Mutations in a minibinder against ArsR

The target is the regulatory protein ArsR from Fervidobacterium.

Target sequence: MFTEFTEDDLLKLSDFFGLLSESTRLKIILELIKGEKNVSQISKNLDMSQSAVLHQLRILRQGRIVKFKKAGKNVFYSIDDEHVEGIINKAIEHLKHK

Starting binder sequence: SEEILALLFAAFIVLIQEGANVMSVRQLRRLFRLQLRHLERDNDGKSPVFKRLTAEAEKEVEQIIQKKINQ

Predicted structure:
């Protein structure tokens, strides 16, 4: 069995990072790494309107970075991609050594 | 803010480091250029902070590439 890093793999990696490369989206990701939250909690913590938060969550969900579940009337979001938290933790560690 | 932007660049450097063993030098350089364009487009690419972090990232990526060439 052989693995090779193809041009398609490069473009997929580029697209994945593109989802993480916007400051507002990264702030939302950081909130969700701390634990699942609904839109009201994210909106309050980041001082954003709920419509702006929902817009960003839709983008992140379509990119499979976050997922949601319904608990009665509440919708809770959490990190879907296991690699996202790992990359962010390593990036934080990288910054600490500078 | 500078802290969030620094984290974006650090995440990018981590991706380059993780990929260095499976990507060619050409692929690493292309990934760097593609991601830098994303960062410039999505953030204030003209700000002094962005330019400083870009220069720092360029140096780090070049060190990773040079180490790979010397293998």

Every structure here is a prediction, and every binding outcome is inferred from those structures, not measured.

1. What do L8Y and H38N do together to the starting binder? Predicted affinity stays about the same, so the start remains the running best. In helix 1, L8 rests against the target's S21 and L26, whereas tyrosine lies against F17, L20 and S21. In helix 2, N38 keeps the contact with target G18 and adds a hydrogen bond to the backbone of S14. The rearrangement brings no net gain.

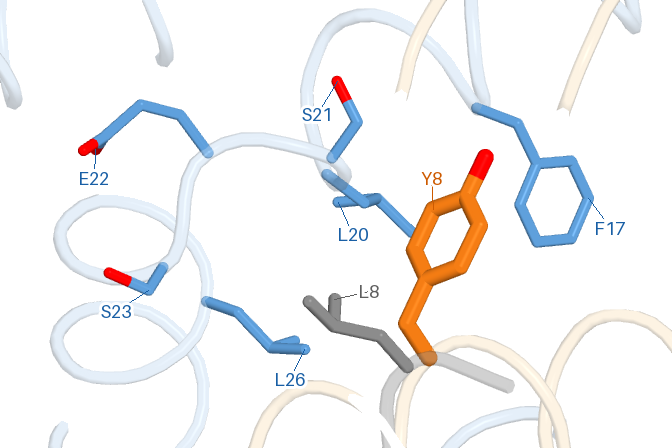
L8Y, with the old side chain in gray, the new one in orange and target residues, including F17, L20, S21 and L26, in blue. Each close-up shows one of several predicted models, with close polar atoms joined by dashes; the text counts only contacts that most of the models share.

2. What happens when E56Q removes a charge from helix 3? There is little change in predicted affinity, and the mutant is set aside. E56 forms a salt bridge with target K98, while the neutral glutamine finds no lasting partner on the target. This salt bridge appears dispensable, perhaps because the binder's E60 also pairs with K98.

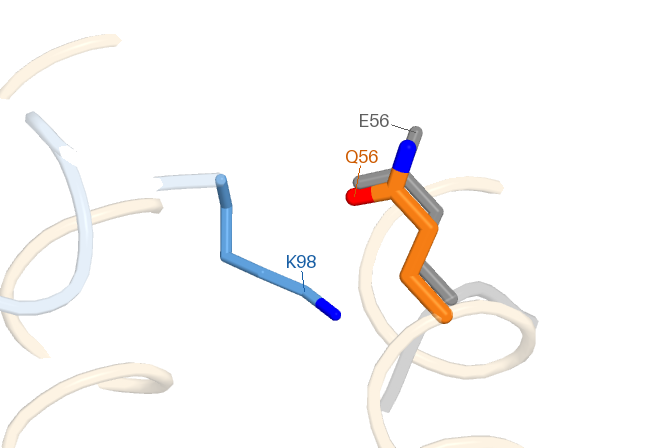
E56Q beside target K98.

3. How does the binder respond to L8A? Predicted affinity increases, and this mutant becomes the running best. Leucine sits against target S21 and L26, but alanine only grazes L20 and L26. Elsewhere, the binder's H38 gains a hydrogen bond to the backbone of target S14. A small side chain at position 8 may let the helices settle more comfortably against the target.

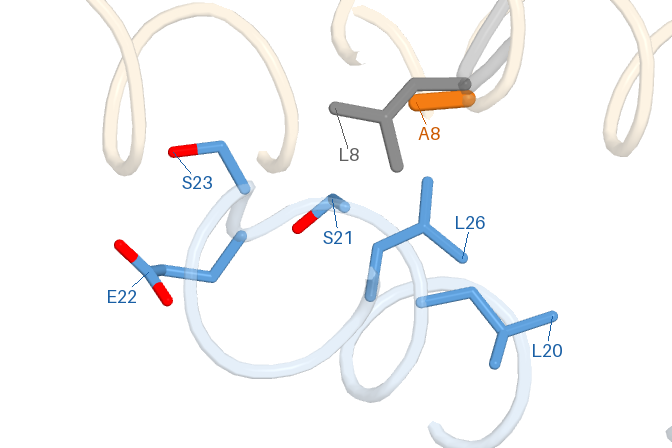
L8A among target L20, S21, E22, S23 and L26.

4. What does L7P do in helix 1? It decreases predicted affinity, so L7 stays. Leucine reaches into a hydrophobic patch formed by target L26, L30, A91, I92 and L95, of which proline keeps only L95. Proline also lacks the backbone NH used in helical hydrogen bonds, so a disturbed helix may add to the cost of lost packing.

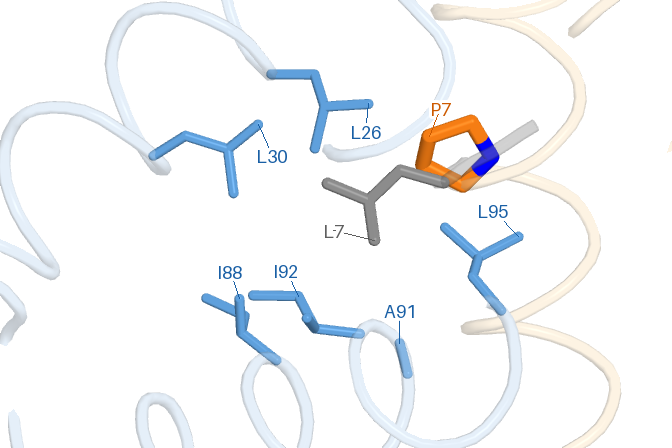
L7P facing target L26, L30, A91, I92 and L95.

5. Does H38Y in helix 2 make a difference? Predicted affinity holds roughly level, and the running best is unchanged. Histidine touches target G18 and hydrogen-bonds to both the backbone and side chain of S14. Tyrosine lies along S14, D15 and G18 and hydrogen-bonds to D15, apparently trading one set of polar contacts for another of similar value.

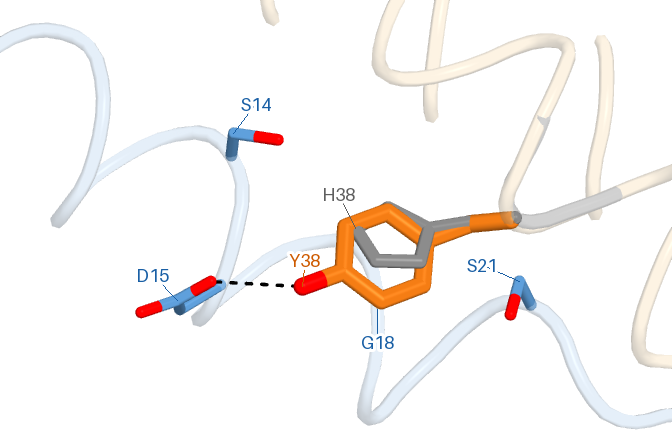
H38Y near target S14, D15, G18 and S21.

6. What follows when L7A trims the side chain to a methyl group? Predicted affinity decreases, and the mutation is dropped. Alanine only brushes target L26, A91 and L95, and loses leucine's reach to L30 and I92. Since alanine suits a helix well, the result suggests that nonpolar bulk matters here, apart from any backbone effect of proline.

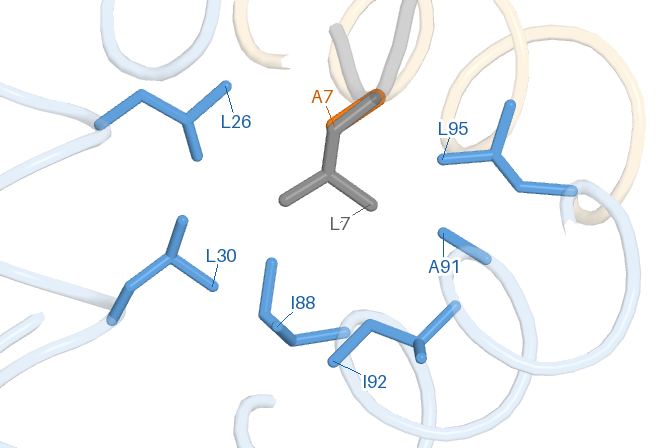
L7A opposite target L26, L30, A91, I92 and L95.

7. How does V22I fare in the loop after helix 1? It leaves predicted affinity essentially unchanged and is not carried forward. Valine and isoleucine both lean on target F5. Both are branched and hydrophobic, and the extra carbon finds no new partner.

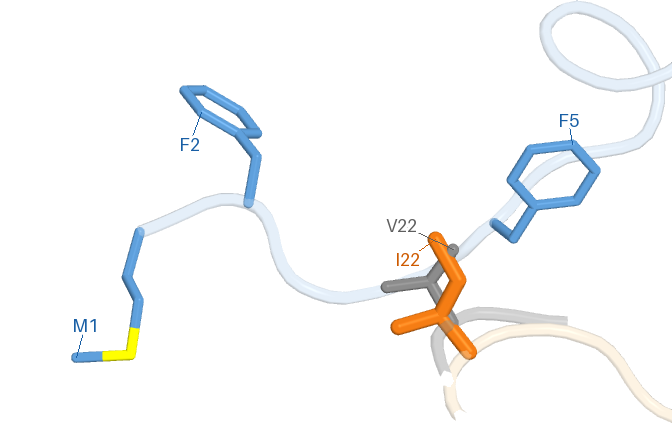
V22I with target M1, F2 and F5.

8. What about the opposite exchange, I13V, in helix 1? Predicted affinity again barely moves, and I13 is retained. Either side chain makes only glancing contact with target H94, so there is probably little to lose by shortening it.

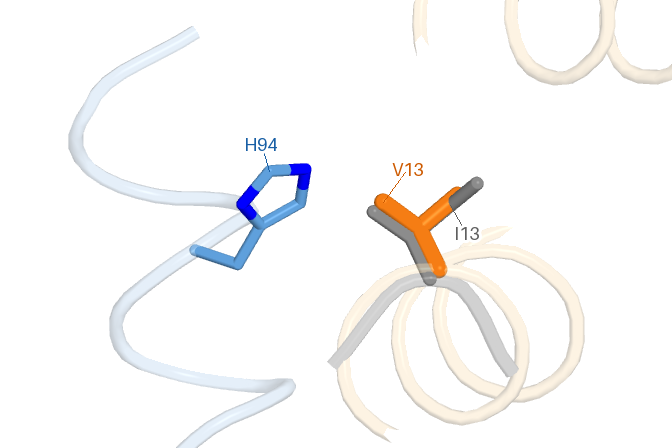
I13V next to target H94.

9. What comes of pairing L7M with Q17M in helix 1? The pair decreases predicted affinity, and neither mutation is kept. M7 preserves leucine's contacts with target L26, A91, I92 and L95 but loses L30, while position 17 skims target H94 before and after. Flexible methionine may fit the patch less well than leucine, though this mutant cannot separate the two effects.

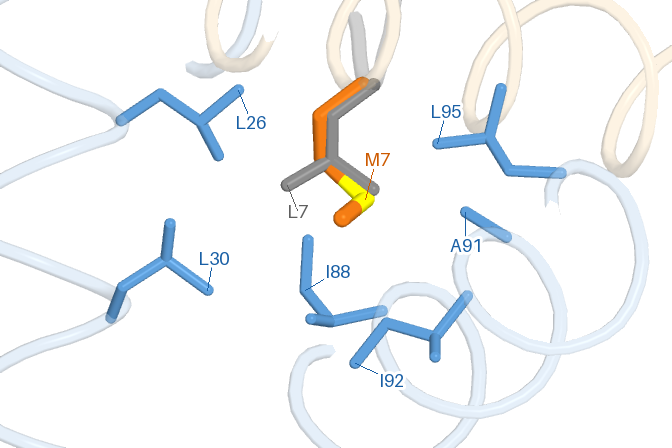
L7M amid target L26, L30, A91, I92 and L95.

10. What is the effect of I4E, near the start of helix 1? Predicted affinity decreases sharply, and the running best keeps I4. Isoleucine lies against target S23, L26 and K27. Glutamate still meets S23 and K27, but loses L26 and forms no salt bridge with the lysine. A likely explanation is that a charged group is costly to bury where a hydrophobic one covered the edge of the nonpolar patch.

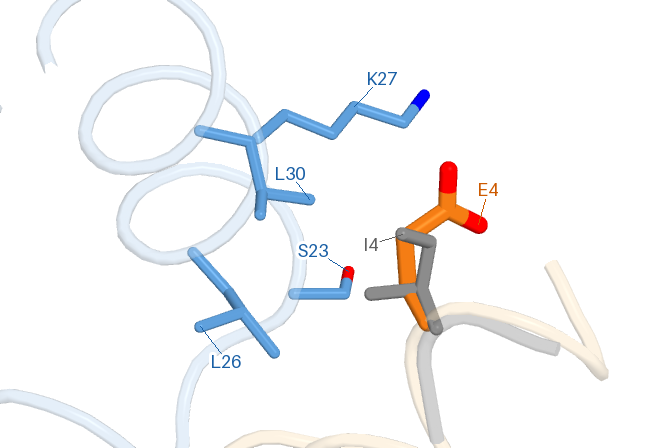
I4E alongside target S23, L26, K27 and L30.

11. What happens when A11I enlarges a side chain in the middle of helix 1? Predicted affinity increases, giving a new running best that carries L8A and A11I. Alanine scarcely reaches target F17, I87 and A91, whereas isoleucine nestles against F17, L26, I88 and A91. It seems to fill spare hydrophobic space, enough to outweigh the loss of a salt bridge from binder D42 to target R25 and a hydrogen bond from binder N43 to the backbone of target S21.

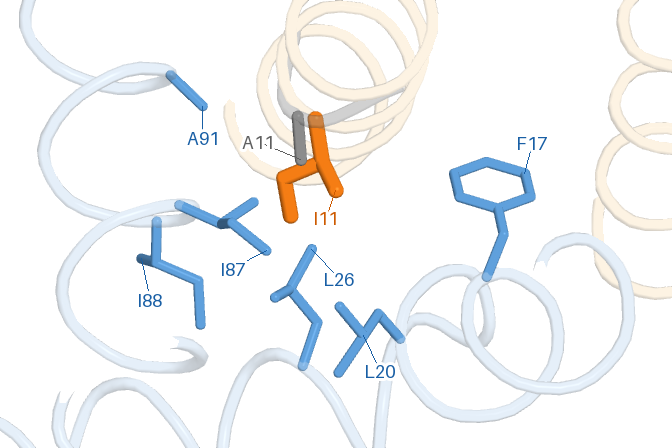
A11I with target F17, L20, L26, I87, I88 and A91.

12. How do A8S and F12A act together in helix 1? They bring a large increase in predicted affinity, and both join the running best. Where A8 lightly touches target F17, S21 and L26, serine sits against S21 and hydrogen-bonds to its backbone. Position 12 still contacts target F17 after losing its ring. The new hydrogen bond, relief of crowding around F17, or both could be responsible, as neither mutation is tested alone.

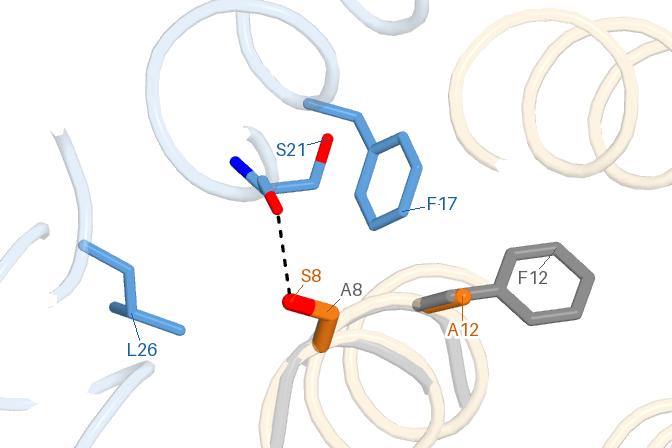
A8S and F12A near target F17, S21 and L26.

13. What does L7V do in this new background? Predicted affinity is about the same, so leucine remains. Valine holds on to target L26 and L95 but gives up L30, A91 and I92, while the binder's A6 picks up a contact with L95. The contacts do not readily explain why this loss is tolerated. A branched hydrophobic residue may suffice, or the mutations now present at positions 8, 11 and 12 may make position 7 less critical.

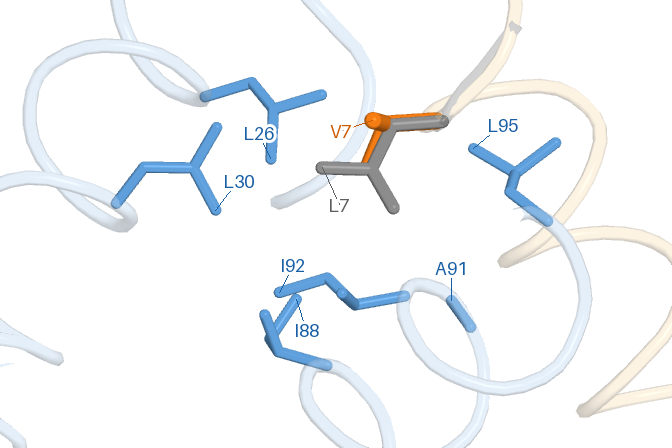
L7V facing target L26, L30, A91, I92 and L95.

14. What results from Q35K in helix 2 combined with E60D in helix 3? Predicted affinity decreases steeply, and the mutant is discarded. K35 keeps glutamine's contact with target F17 and adds a hydrogen bond to S21. D60, like E60, hydrogen-bonds to target H94 and forms a salt bridge with K98. Other contacts shift, including the loss of that between binder I11 and target F17. A charge beside F17 could be unfavorable, but this pair alone cannot show which mutation is responsible.

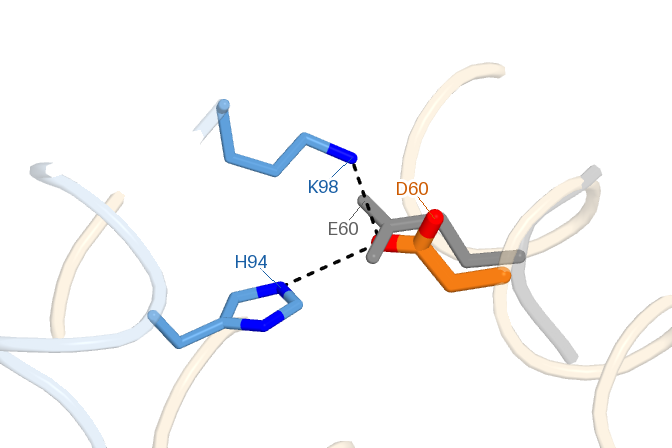
E60D, one mutation of the pair, with target H94 and K98.

15. Does D42A, at the end of helix 2, alter the picture? No appreciable change in predicted affinity follows, and D42 stays. Aspartate and alanine both touch target E22. The carboxylate has no salt bridge or hydrogen bond to the target in the running best, which may be why it can be spared.

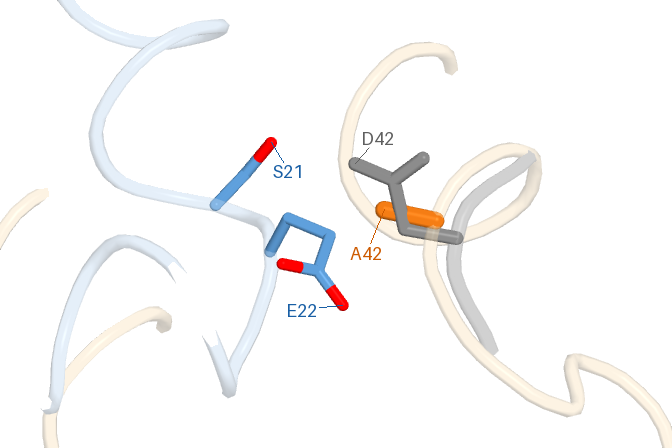
D42A beside target S21 and E22.

16. What does E60D do by itself? Predicted affinity remains much as it was, and the running best stands. The shorter acid keeps the hydrogen bond to target H94, although both it and the binder's E56 lose their salt bridges to target K98. Those bridges therefore seem to count for little. The result also points to Q35K, alone or in combination with E60D, as the source of the decrease in mutant 14.

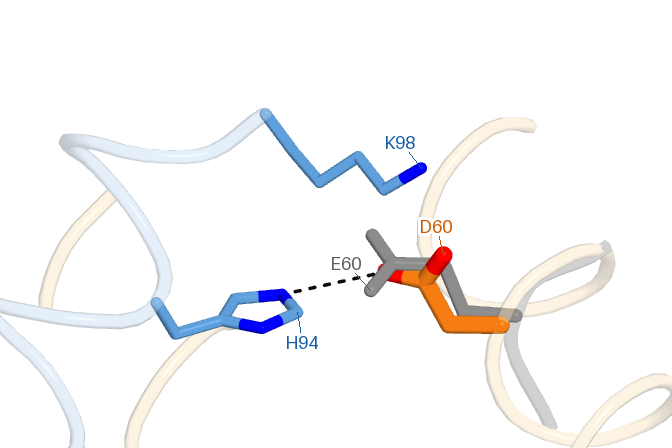
E60D alone, with target H94 and K98.

17. How does A12W fare in helix 1? A large decrease in predicted affinity results, so alanine is retained. Both residues contact target F17, and the contacts alone do not explain the difference. The bulky indole may crowd F17 and hold the binder away, an interpretation that fits the gain in mutant 12, where phenylalanine is removed from this position.

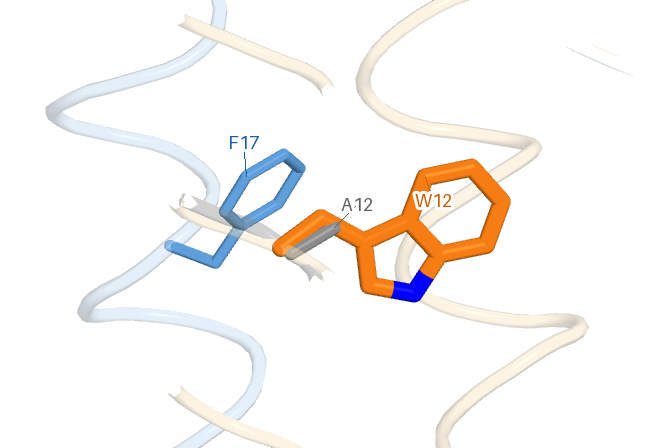
A12W against target F17.

18. What happens with V14W in helix 1 and M23I in the following loop? Predicted affinity decreases, and neither is adopted. Valine contacts target K90 and A91, but tryptophan meets only K90, while position 23 stays against target F5. The binder's L15 also loses target F16 and I87, and its E18 loses the salt bridge to target K90. These nearby losses suggest that tryptophan disturbs the seating of helix 1, though a contribution from M23I cannot be excluded.

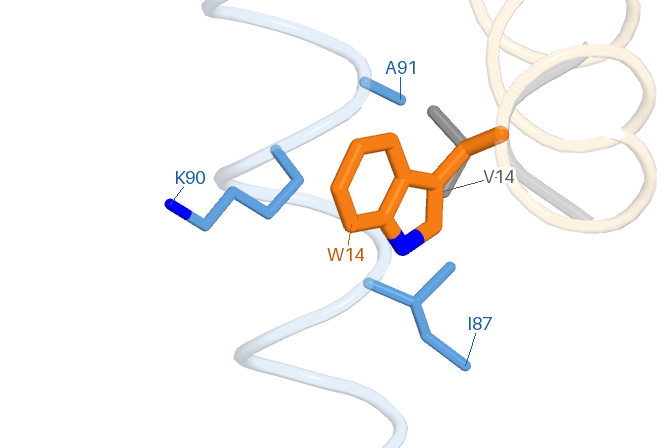
V14W near target I87, K90 and A91.

The best design overall is mutant 12. It differs from the start by L8S, A11I and F12A, has much higher predicted affinity, and its interface is modelled with confidence.

Final binder sequence: SEEILALSFAIAIVLIQEGANVMSVRQLRRLFRLQLRHLERDNDGKSPVFKRLTAEAEKEVEQIIQKKINQ

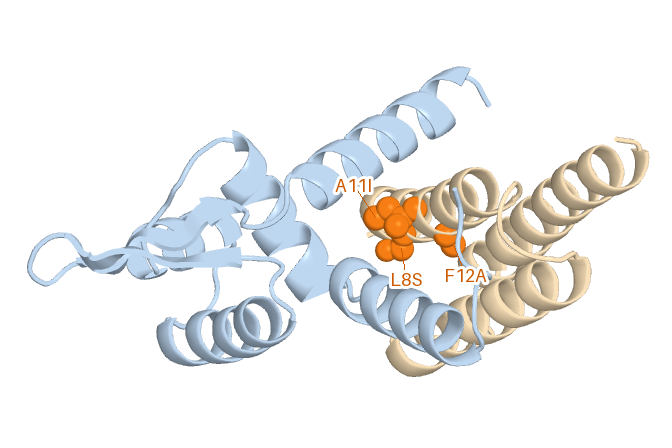
The final complex, with the target in pale blue, the binder in pale orange and the side chains that differ from the start as orange spheres.

Against this target, the predictions favor a helix 1 that combines branched hydrophobic side chains with small ones. Binder I4 covers target S23 and K27, L7 occupies the patch around target L26, L30 and L95, and I11 reaches target F17 and L26. Valine also serves at position 7 in the final background. Positions 8 and 12, facing target S21 and F17, do best when small, with serine and alanine the most favorable pairing tried. Further along, the best model has binder V14 and L15 in nonpolar contacts and E18 paired with target K90.

Helix 2 lies along the target's stretch from F5 to E22, and the predictions favor keeping neutral glutamine at binder position 35, beside target F17. The substitutions tried singly at binder positions 13, 22, 38, 42, 56 and 60 make little difference, even when salt bridges to target K98 are lost. The choices to avoid for predicted affinity are glutamate at position 4, proline or alanine at 7, and tryptophan at 12. Methionine at 7, tryptophan at 14 and lysine at 35 also look unfavorable, although each is seen only alongside another mutation.